The target is a DUF59 domain-containing protein from Micrococcales.

Target sequence: MTPPRTTAEPAGDERMRQLQAARDALSYVFDPELEVDLVNLGLVYGIEHDADGTIVLTLTLTTPECPLTHRIEQDIDFHLKHVVPAYRISWVWIPRWHEGLITEEGRDMLLTAGYRVSVRKFGL

Starting nanobody, the binder, numbered sequentially like the target: QVQLVESGGGLVQAGGSLRLSCAASGSTFGISIMGWYRQAPGKQRELVAVIINGNLKLYADSVEGRSTISSDNAKNTVYLQLSSLKPEDTAVYYCNAAPASTSPSSPNEDYWGQGTQVTVSS

Computed backbone of the complex, before any changes:
Amino acid sequence: MTPPRTTAEPAGDERMRQLQAARDALSYVFDPELEVDLVNLGLVYGIEHDADGTIVLTLTLTTPECPLTHRIEQDIDFHLKHVVPAYRISWVWIPRWHEGLITEEGRDMLLTAGYRVSVRKFGL
Amino acid sequence: QVQLVESGGGLVQAGGSLRLSCAASGSTFGISIMGWYRQAPGKQRELVAVIINGNLKLYADSVEGRSTISSDNAKNTVYLQLSSLKPEDTAVYYCNAAPASTSPSSPNEDYWGQGTQVTVSS
């Protein structure tokens, strides 16, 4: 759905602010089992505007069988609905998530909680 | 059913370039993820590059800065341009295609091409 702006699409600076605000909001959305946010777990593959100016969140999960998608969508909506004019979620399970996508901060959070984490980057 | 046909592989000298193409045909409606994997002898298949929804591009670290993925939606074709090729890039390159999914209980059903050999000589 197009945002209810009465004139033009967002300017270039506003577009960048919206992308950053969306990413920041996702850092408050946690995986309920791992207690690490989506950004630090590497579950956010991308945040971009589509042709209509809607923010598209390209997201994955640590496993494709995760039954918690609706809870995560509710949490995303809670944190994002007043931050950007319009957004939608594109769930993808390919390419598969792996531990190497976890950020340095995410690894620290997991180690504090007692988990073991390999130190690897995406694709290596 | 979706059929993927790769082309553009071959033998190239180190430092050279190749452009791989993957044409998709059949029931391509809903395909929104296309990309390339490769498998060298004795190794597991690994991601090279993927394009999601025609615009979001992800690259493996091993090819970042040396590769470009692009798509031509009118032709249902994805391209991988490889440059500054190294002997360790020698592998069979496979095209992969899948839909995005709104439900994790129905994981992506993906399709694979037959592969095209890339051989980089030193």

Every structure and binding effect described here is a computed prediction, not a measurement.

What does Leu58Phe do in the binder's CDR2?

Result: The variant is predicted to bind better than the starting design and becomes the parent for further replacements. Like leucine, phenylalanine rests against target Tyr45 and Pro95, and its broad ring probably covers these cyclic side chains more fully. Other contacts shift too: binder Ile33 reaches target Ile94 and binder Asn53 hydrogen-bonds to target Glu48, while binder Leu56 and Asp110 draw away from target Tyr45 and Ile94, respectively.

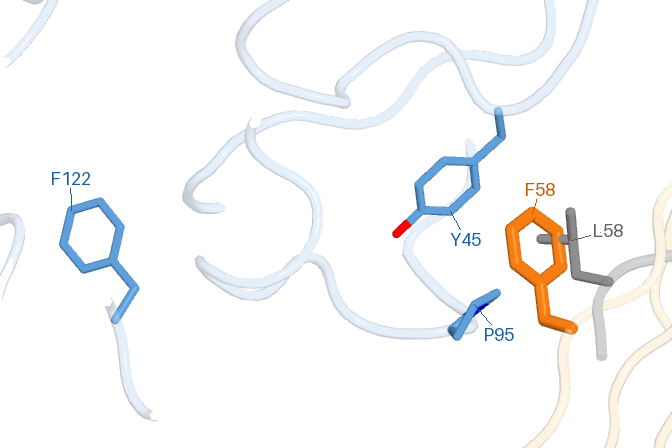
Leu58Phe beside target Tyr45, Pro95 and Phe122, with the old side chain gray, the new one orange and target residues blue, as in all close-ups. The close-ups each come from a single predicted structure, whose polar contacts are dashed; the text counts only contacts that most of the models share.

How does Pro104Gly fare in CDR3?

Result: It scores level with the parent, which is kept. Proline lies against target Thr69, Glu73 and Trp91, whereas glycine only grazes that area, and binder Ile33 loses target Ile94. The proline ring apparently contributes little.

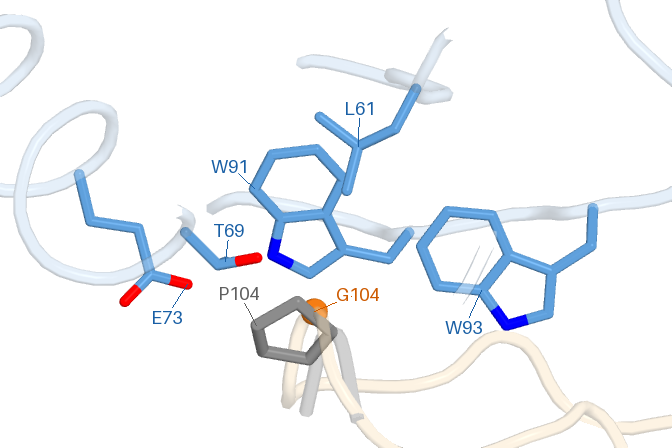
Pro104Gly with target Leu61, Thr69, Glu73, Trp91 and Trp93.

What about a polar replacement there, Pro104Asn?

Result: Predicted affinity is essentially unchanged, so proline stays. Asparagine hydrogen-bonds to target Thr69 and touches Trp93, giving up proline's contacts with Glu73 and Trp91. The new bond may simply offset what is lost.

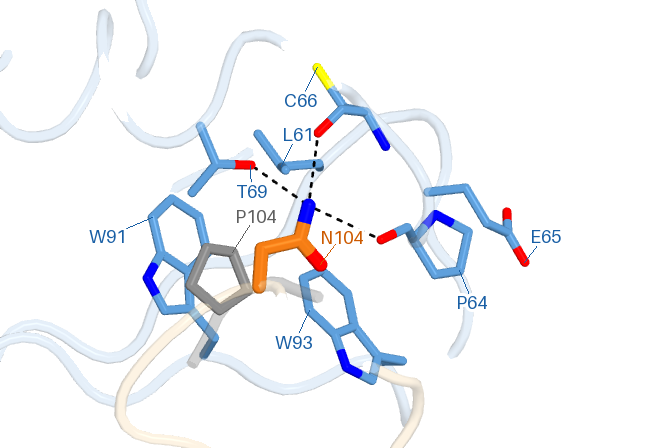
Pro104Asn among target residues including Leu61, Thr69, Trp91 and Trp93.

Back in CDR2, what follows from Leu56Pro?

Result: The variant scores far below the parent and is dropped. Leucine sits against target Gly46, Glu48 and Thr58, but with proline the binder cannot be placed reliably, so there are no new contacts to read. Proline restricts the backbone and lacks an amide hydrogen, which could distort CDR2.

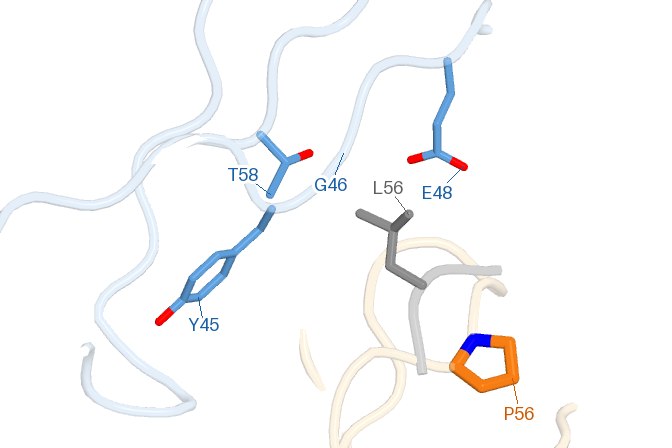
Leu56Pro laid onto the parent's pose, with target Tyr45, Gly46, Glu48 and Thr58.

And if the replacement is leucine's isomer, Leu56Ile?

Result: Predicted affinity increases, and this variant, carrying Ile56 and Phe58, is the new parent. Isoleucine keeps the contacts with target Gly46, Glu48 and Thr58 and adds Tyr45. It is equally nonpolar but branches closer to the backbone, a shape that seems to fit this target strand more closely.

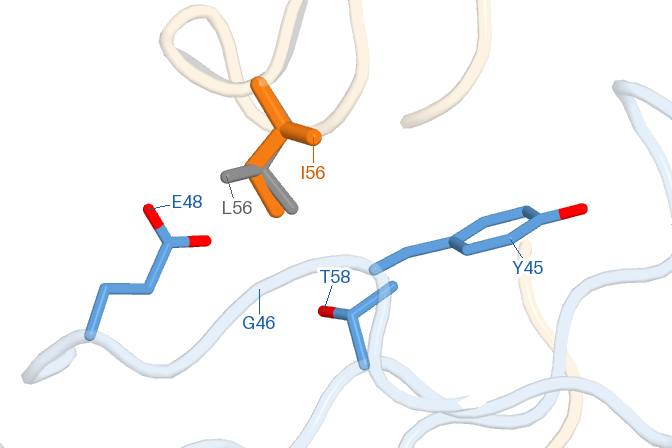
Leu56Ile with target Tyr45, Gly46, Glu48 and Thr58.

How does an aromatic ring do at that position, in Ile56Tyr?

Result: The variant is predicted to bind far worse, and Ile56 is retained. Tyrosine still meets target Tyr45, Gly46 and Glu48 and hydrogen-bonds to the backbone of Ile47. However, both it and binder Ile52 are out of contact with target Thr58, while binder Ala100 gains target Ser90. The ring may be too bulky for CDR2 to settle as before.

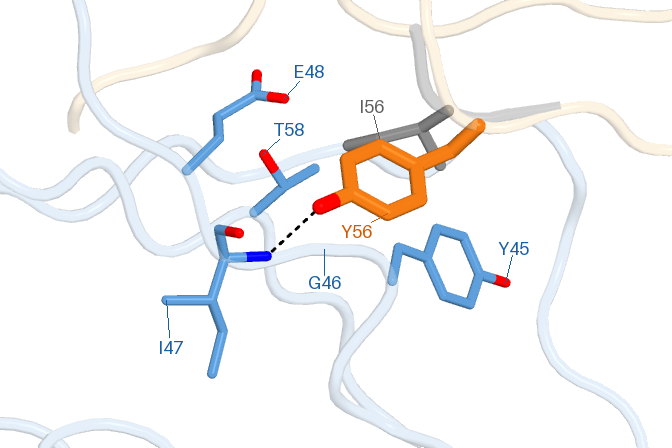
Ile56Tyr with target Tyr45, Gly46, Ile47, Glu48 and Thr58.

What happens in CDR1 with Ile33Leu?

Result: This variant scores below the parent and is set aside. Both isomers touch target Val92 and Ile94, and contact with target Pro95 passes from binder Val50 to framework Leu47. These contacts do not clearly explain the loss, though isoleucine may match the nonpolar patch better in shape.

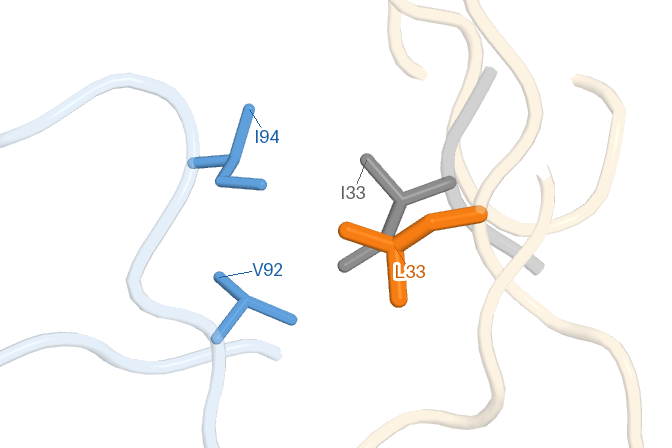
Ile33Leu with target Val92 and Ile94.

What is the effect of a small polar side chain in CDR2, Ile56Ser?

Result: Predicted affinity decreases, so the parent stands. Serine trades isoleucine's packing across the target strands for a hydrogen bond to the backbone of target Tyr45. Binder Ile52 loses target Thr58, and binder Asn55 loses its bond to target Glu48. New contacts from CDR3 to target Ser90 and Trp91 apparently cannot make up for this.

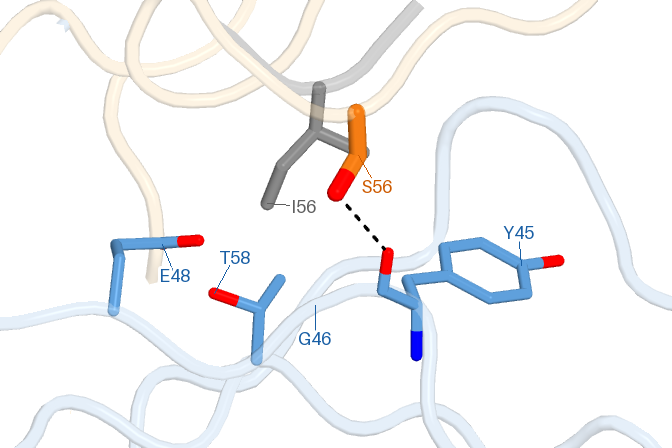
Ile56Ser with target Tyr45, Gly46, Glu48 and Thr58.

How does the CDR3 replacement Thr102Ile compare?

Result: The variant is predicted to bind about as well as the parent and is not adopted. Threonine only skims target Ile89 and Trp91, and isoleucine only skims Trp91, while binder Ile56 slips off target Glu48. Extra nonpolar surface probably earns little where there is so little to bury it against.

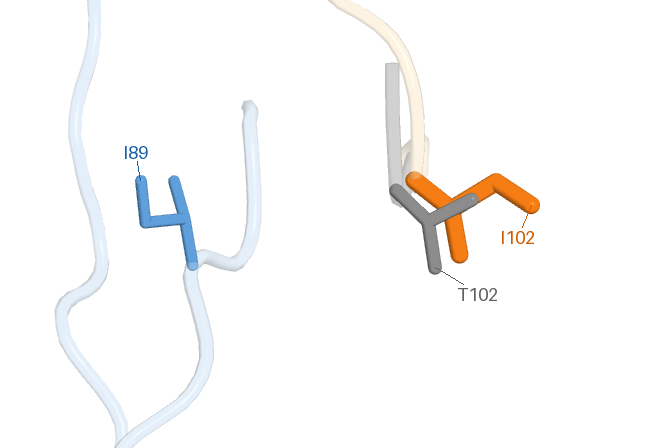
Thr102Ile near target Ile89.

What does a positive charge do in CDR3, with Pro104Lys?

Result: There is no real change in predicted affinity, and proline again stays. Lysine forms a salt bridge with target Glu73 and lies along Thr69 and His70, but leaves Trp91 and Trp93, both touched by proline in this parent. Binder Ile56 also loses target Glu48. Salt bridges must repay the cost of shedding water, which may limit the benefit here.

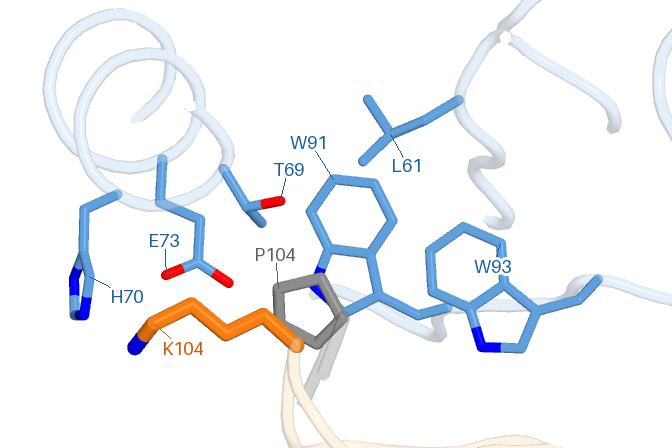
Pro104Lys among target residues including Thr69, His70, Glu73, Trp91 and Trp93.

And a negative charge in CDR2, with Asn55Asp?

Result: The variant scores about the same as the parent, which remains in place. Asparagine's hydrogen bond to target Glu48 gives way to two negative charges close together, while binder Asn108 gains a bond to the backbone of target Trp91. Repulsion might have been expected to hurt, and the contacts leave it unclear why it does not.

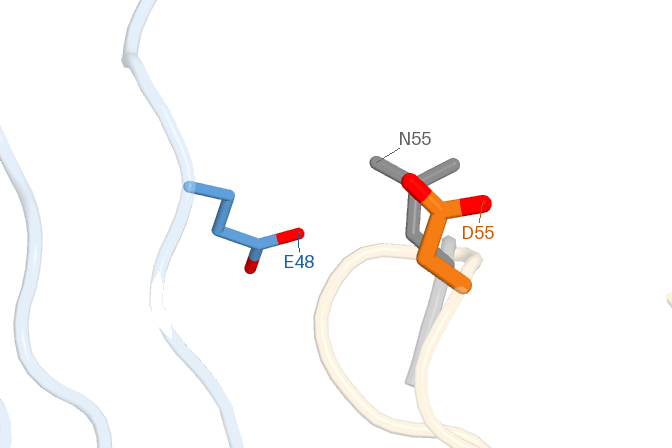
Asn55Asp beside target Glu48.

With Ile56 now present, what does the reversal Phe58Leu do?

Result: It is predicted to bind worse, so Phe58 is kept. Leucine still touches target Tyr45 and Pro95, but binder Ile56 loses Tyr45, and binder Ser106 and Asn108 lose hydrogen bonds to target Trp93. Binder Leu47 and Asp110 gain target Pro95 and Ile94, respectively. Phenylalanine leads with either isomer at binder position 56, which suggests that the ring itself is useful.

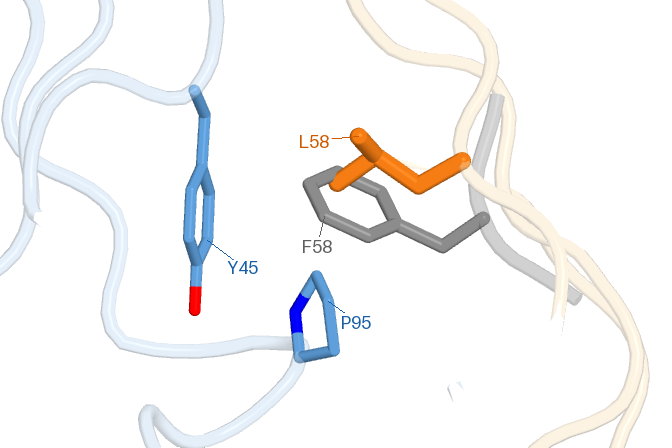
Phe58Leu with target Tyr45 and Pro95.

What comes of Asn53Lys in CDR2?

Result: Predicted affinity decreases sharply, and Asn53 is retained. Asparagine nestles against target Glu48 and hydrogen-bonds to it. Lysine could in principle pair with that glutamate, but instead lies near the positively charged target Arg88. Binder Ser106 also loses its bond to target Trp93. The lost bonds and the repulsion probably both contribute.

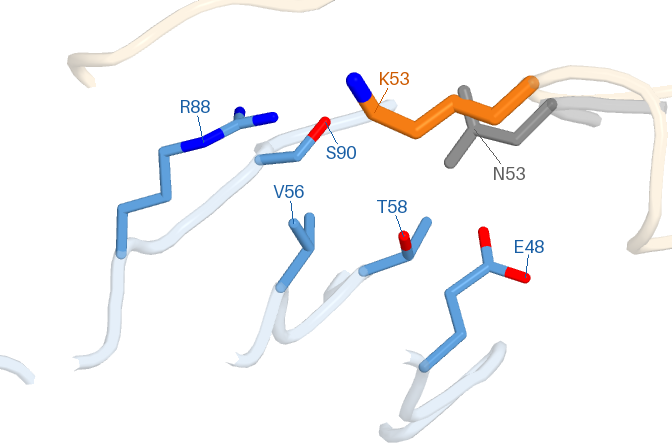
Asn53Lys with target Glu48, Val56, Thr58, Arg88 and Ser90.

How does Ile56Thr, branched like isoleucine but polar, turn out?

Result: The variant scores below the parent and is not carried forward. Threonine touches target Tyr45 and bonds to its backbone, but gives up Gly46, Glu48 and Thr58. Binder Ile52 moves from target Thr58 to Tyr45, and binder Asn55 loses target Glu48, although binder Asn108 gains a bond to target Trp91. Branching alone seems insufficient without isoleucine's nonpolar bulk.

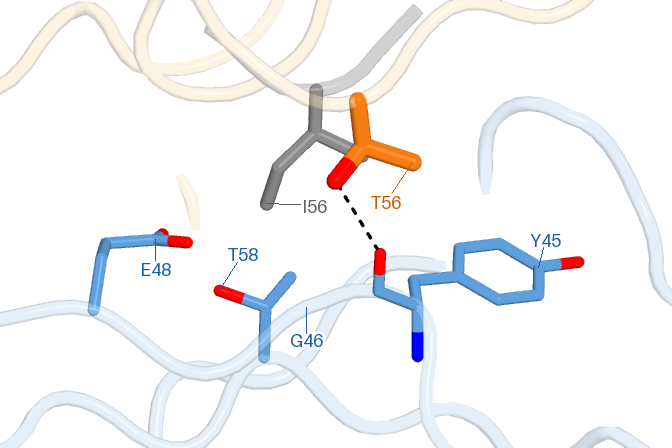
Ile56Thr with target Tyr45, Gly46, Glu48 and Thr58.

What does Ser106His change in CDR3?

Result: Predicted affinity holds steady, and serine stays. Ser106 makes a hydrogen bond to target Trp93 that involves the backbone, whereas histidine merely brushes that residue. This bond appears to be dispensable.

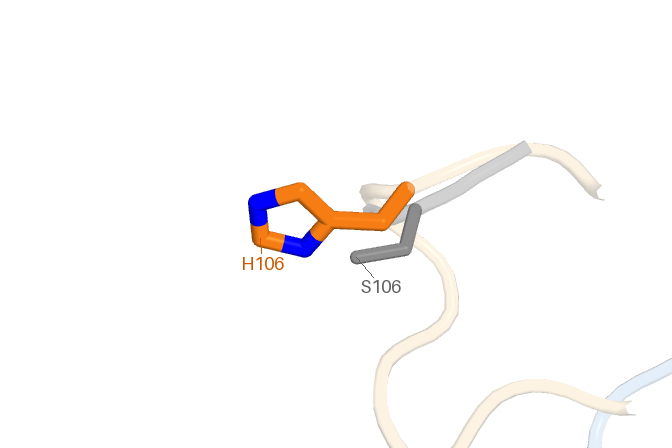
Ser106His, with no target residue close enough to be drawn.

What happens when CDR1 receives a charge, through Ile33Lys?

Result: The variant is predicted to bind far worse and is discarded. Isoleucine rests on target Val92 and Ile94, but with lysine no dependable model of the complex emerges. A likely reason is that this nonpolar patch offers a charged group nothing in exchange for the water it would lose.

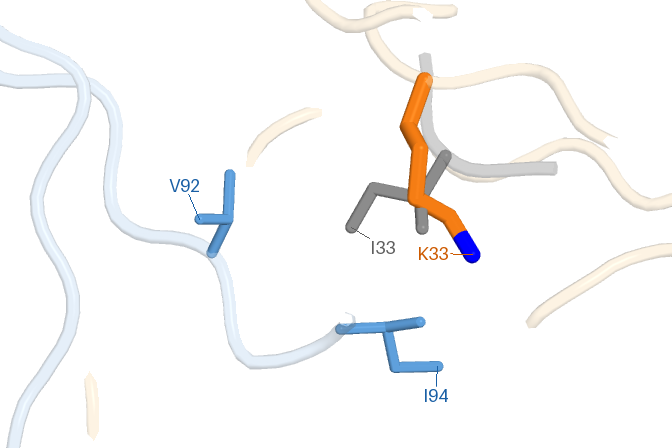
Ile33Lys with target Val92 and Ile94.

What does lengthening an acidic side chain in CDR3 do, in Asp110Glu?

Result: The variant scores above the parent and takes its place. Aspartate hardly reaches target Ile94, while glutamate lies against it, presumably helped by its extra methylene group. Binder Pro104 loses target Trp93, and binder Asn108 gains a bond to the backbone of target Trp91. That bond also appears in variants that do not improve, so the longer reach is the more plausible explanation.

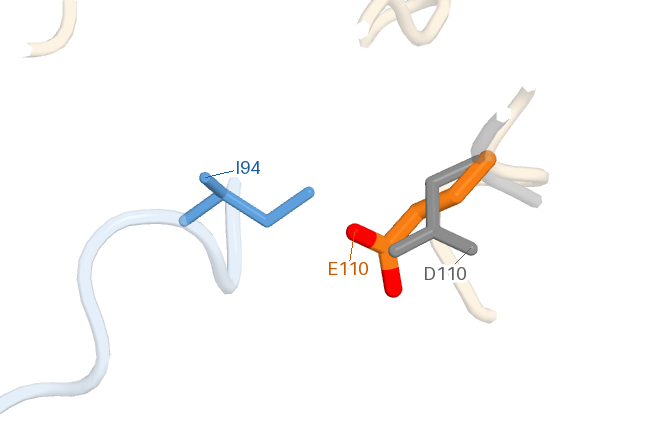
Asp110Glu beside target Ile94.

The best design overall combines Leu56Ile, Leu58Phe and Asp110Glu. It is predicted to bind far better than the starting nanobody, and its interface is modelled with confidence.

Final sequence: QVQLVESGGGLVQAGGSLRLSCAASGSTFGISIMGWYRQAPGKQRELVAVIINGNIKFYADSVEGRSTISSDNAKNTVYLQLSSLKPEDTAVYYCNAAPASTSPSSPNEEYWGQGTQVTVSS

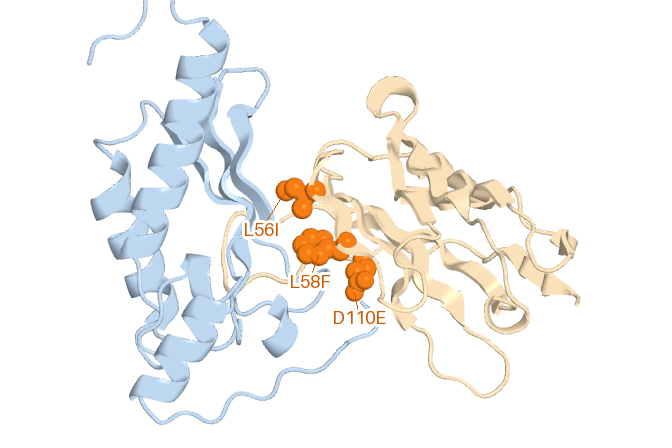
The whole final complex, with the target pale blue, the binder pale orange and the side chains that differ from the start as orange spheres.

Against this target, the predictions favor closely fitted nonpolar side chains. Binder position 56 does best with isoleucine, spanning target Tyr45, Gly46, Glu48 and Thr58, and position 58 with phenylalanine against target Tyr45 and Pro95. The patch at target Val92 and Ile94 suits isoleucine at binder position 33, with the longer glutamate at position 110 also reaching Ile94. Among polar contacts, binder Asn53 is worth keeping, as it hydrogen-bonds to target Glu48 and Thr58 in the final model.

Binder Ser101 and Asn108 also bond to the target backbone at Trp91, and Asn108 at Trp93, though neither is tested by replacement. Binder positions 55, 102, 104 and 106 tolerate the replacements tried without gaining from them. The predictions argue against proline, tyrosine or small polar residues at binder position 56, leucine at 33 or 58, and lysine at 33 or 53. In these variants, a new hydrogen bond or salt bridge brings no predicted gain when it comes at the expense of packing.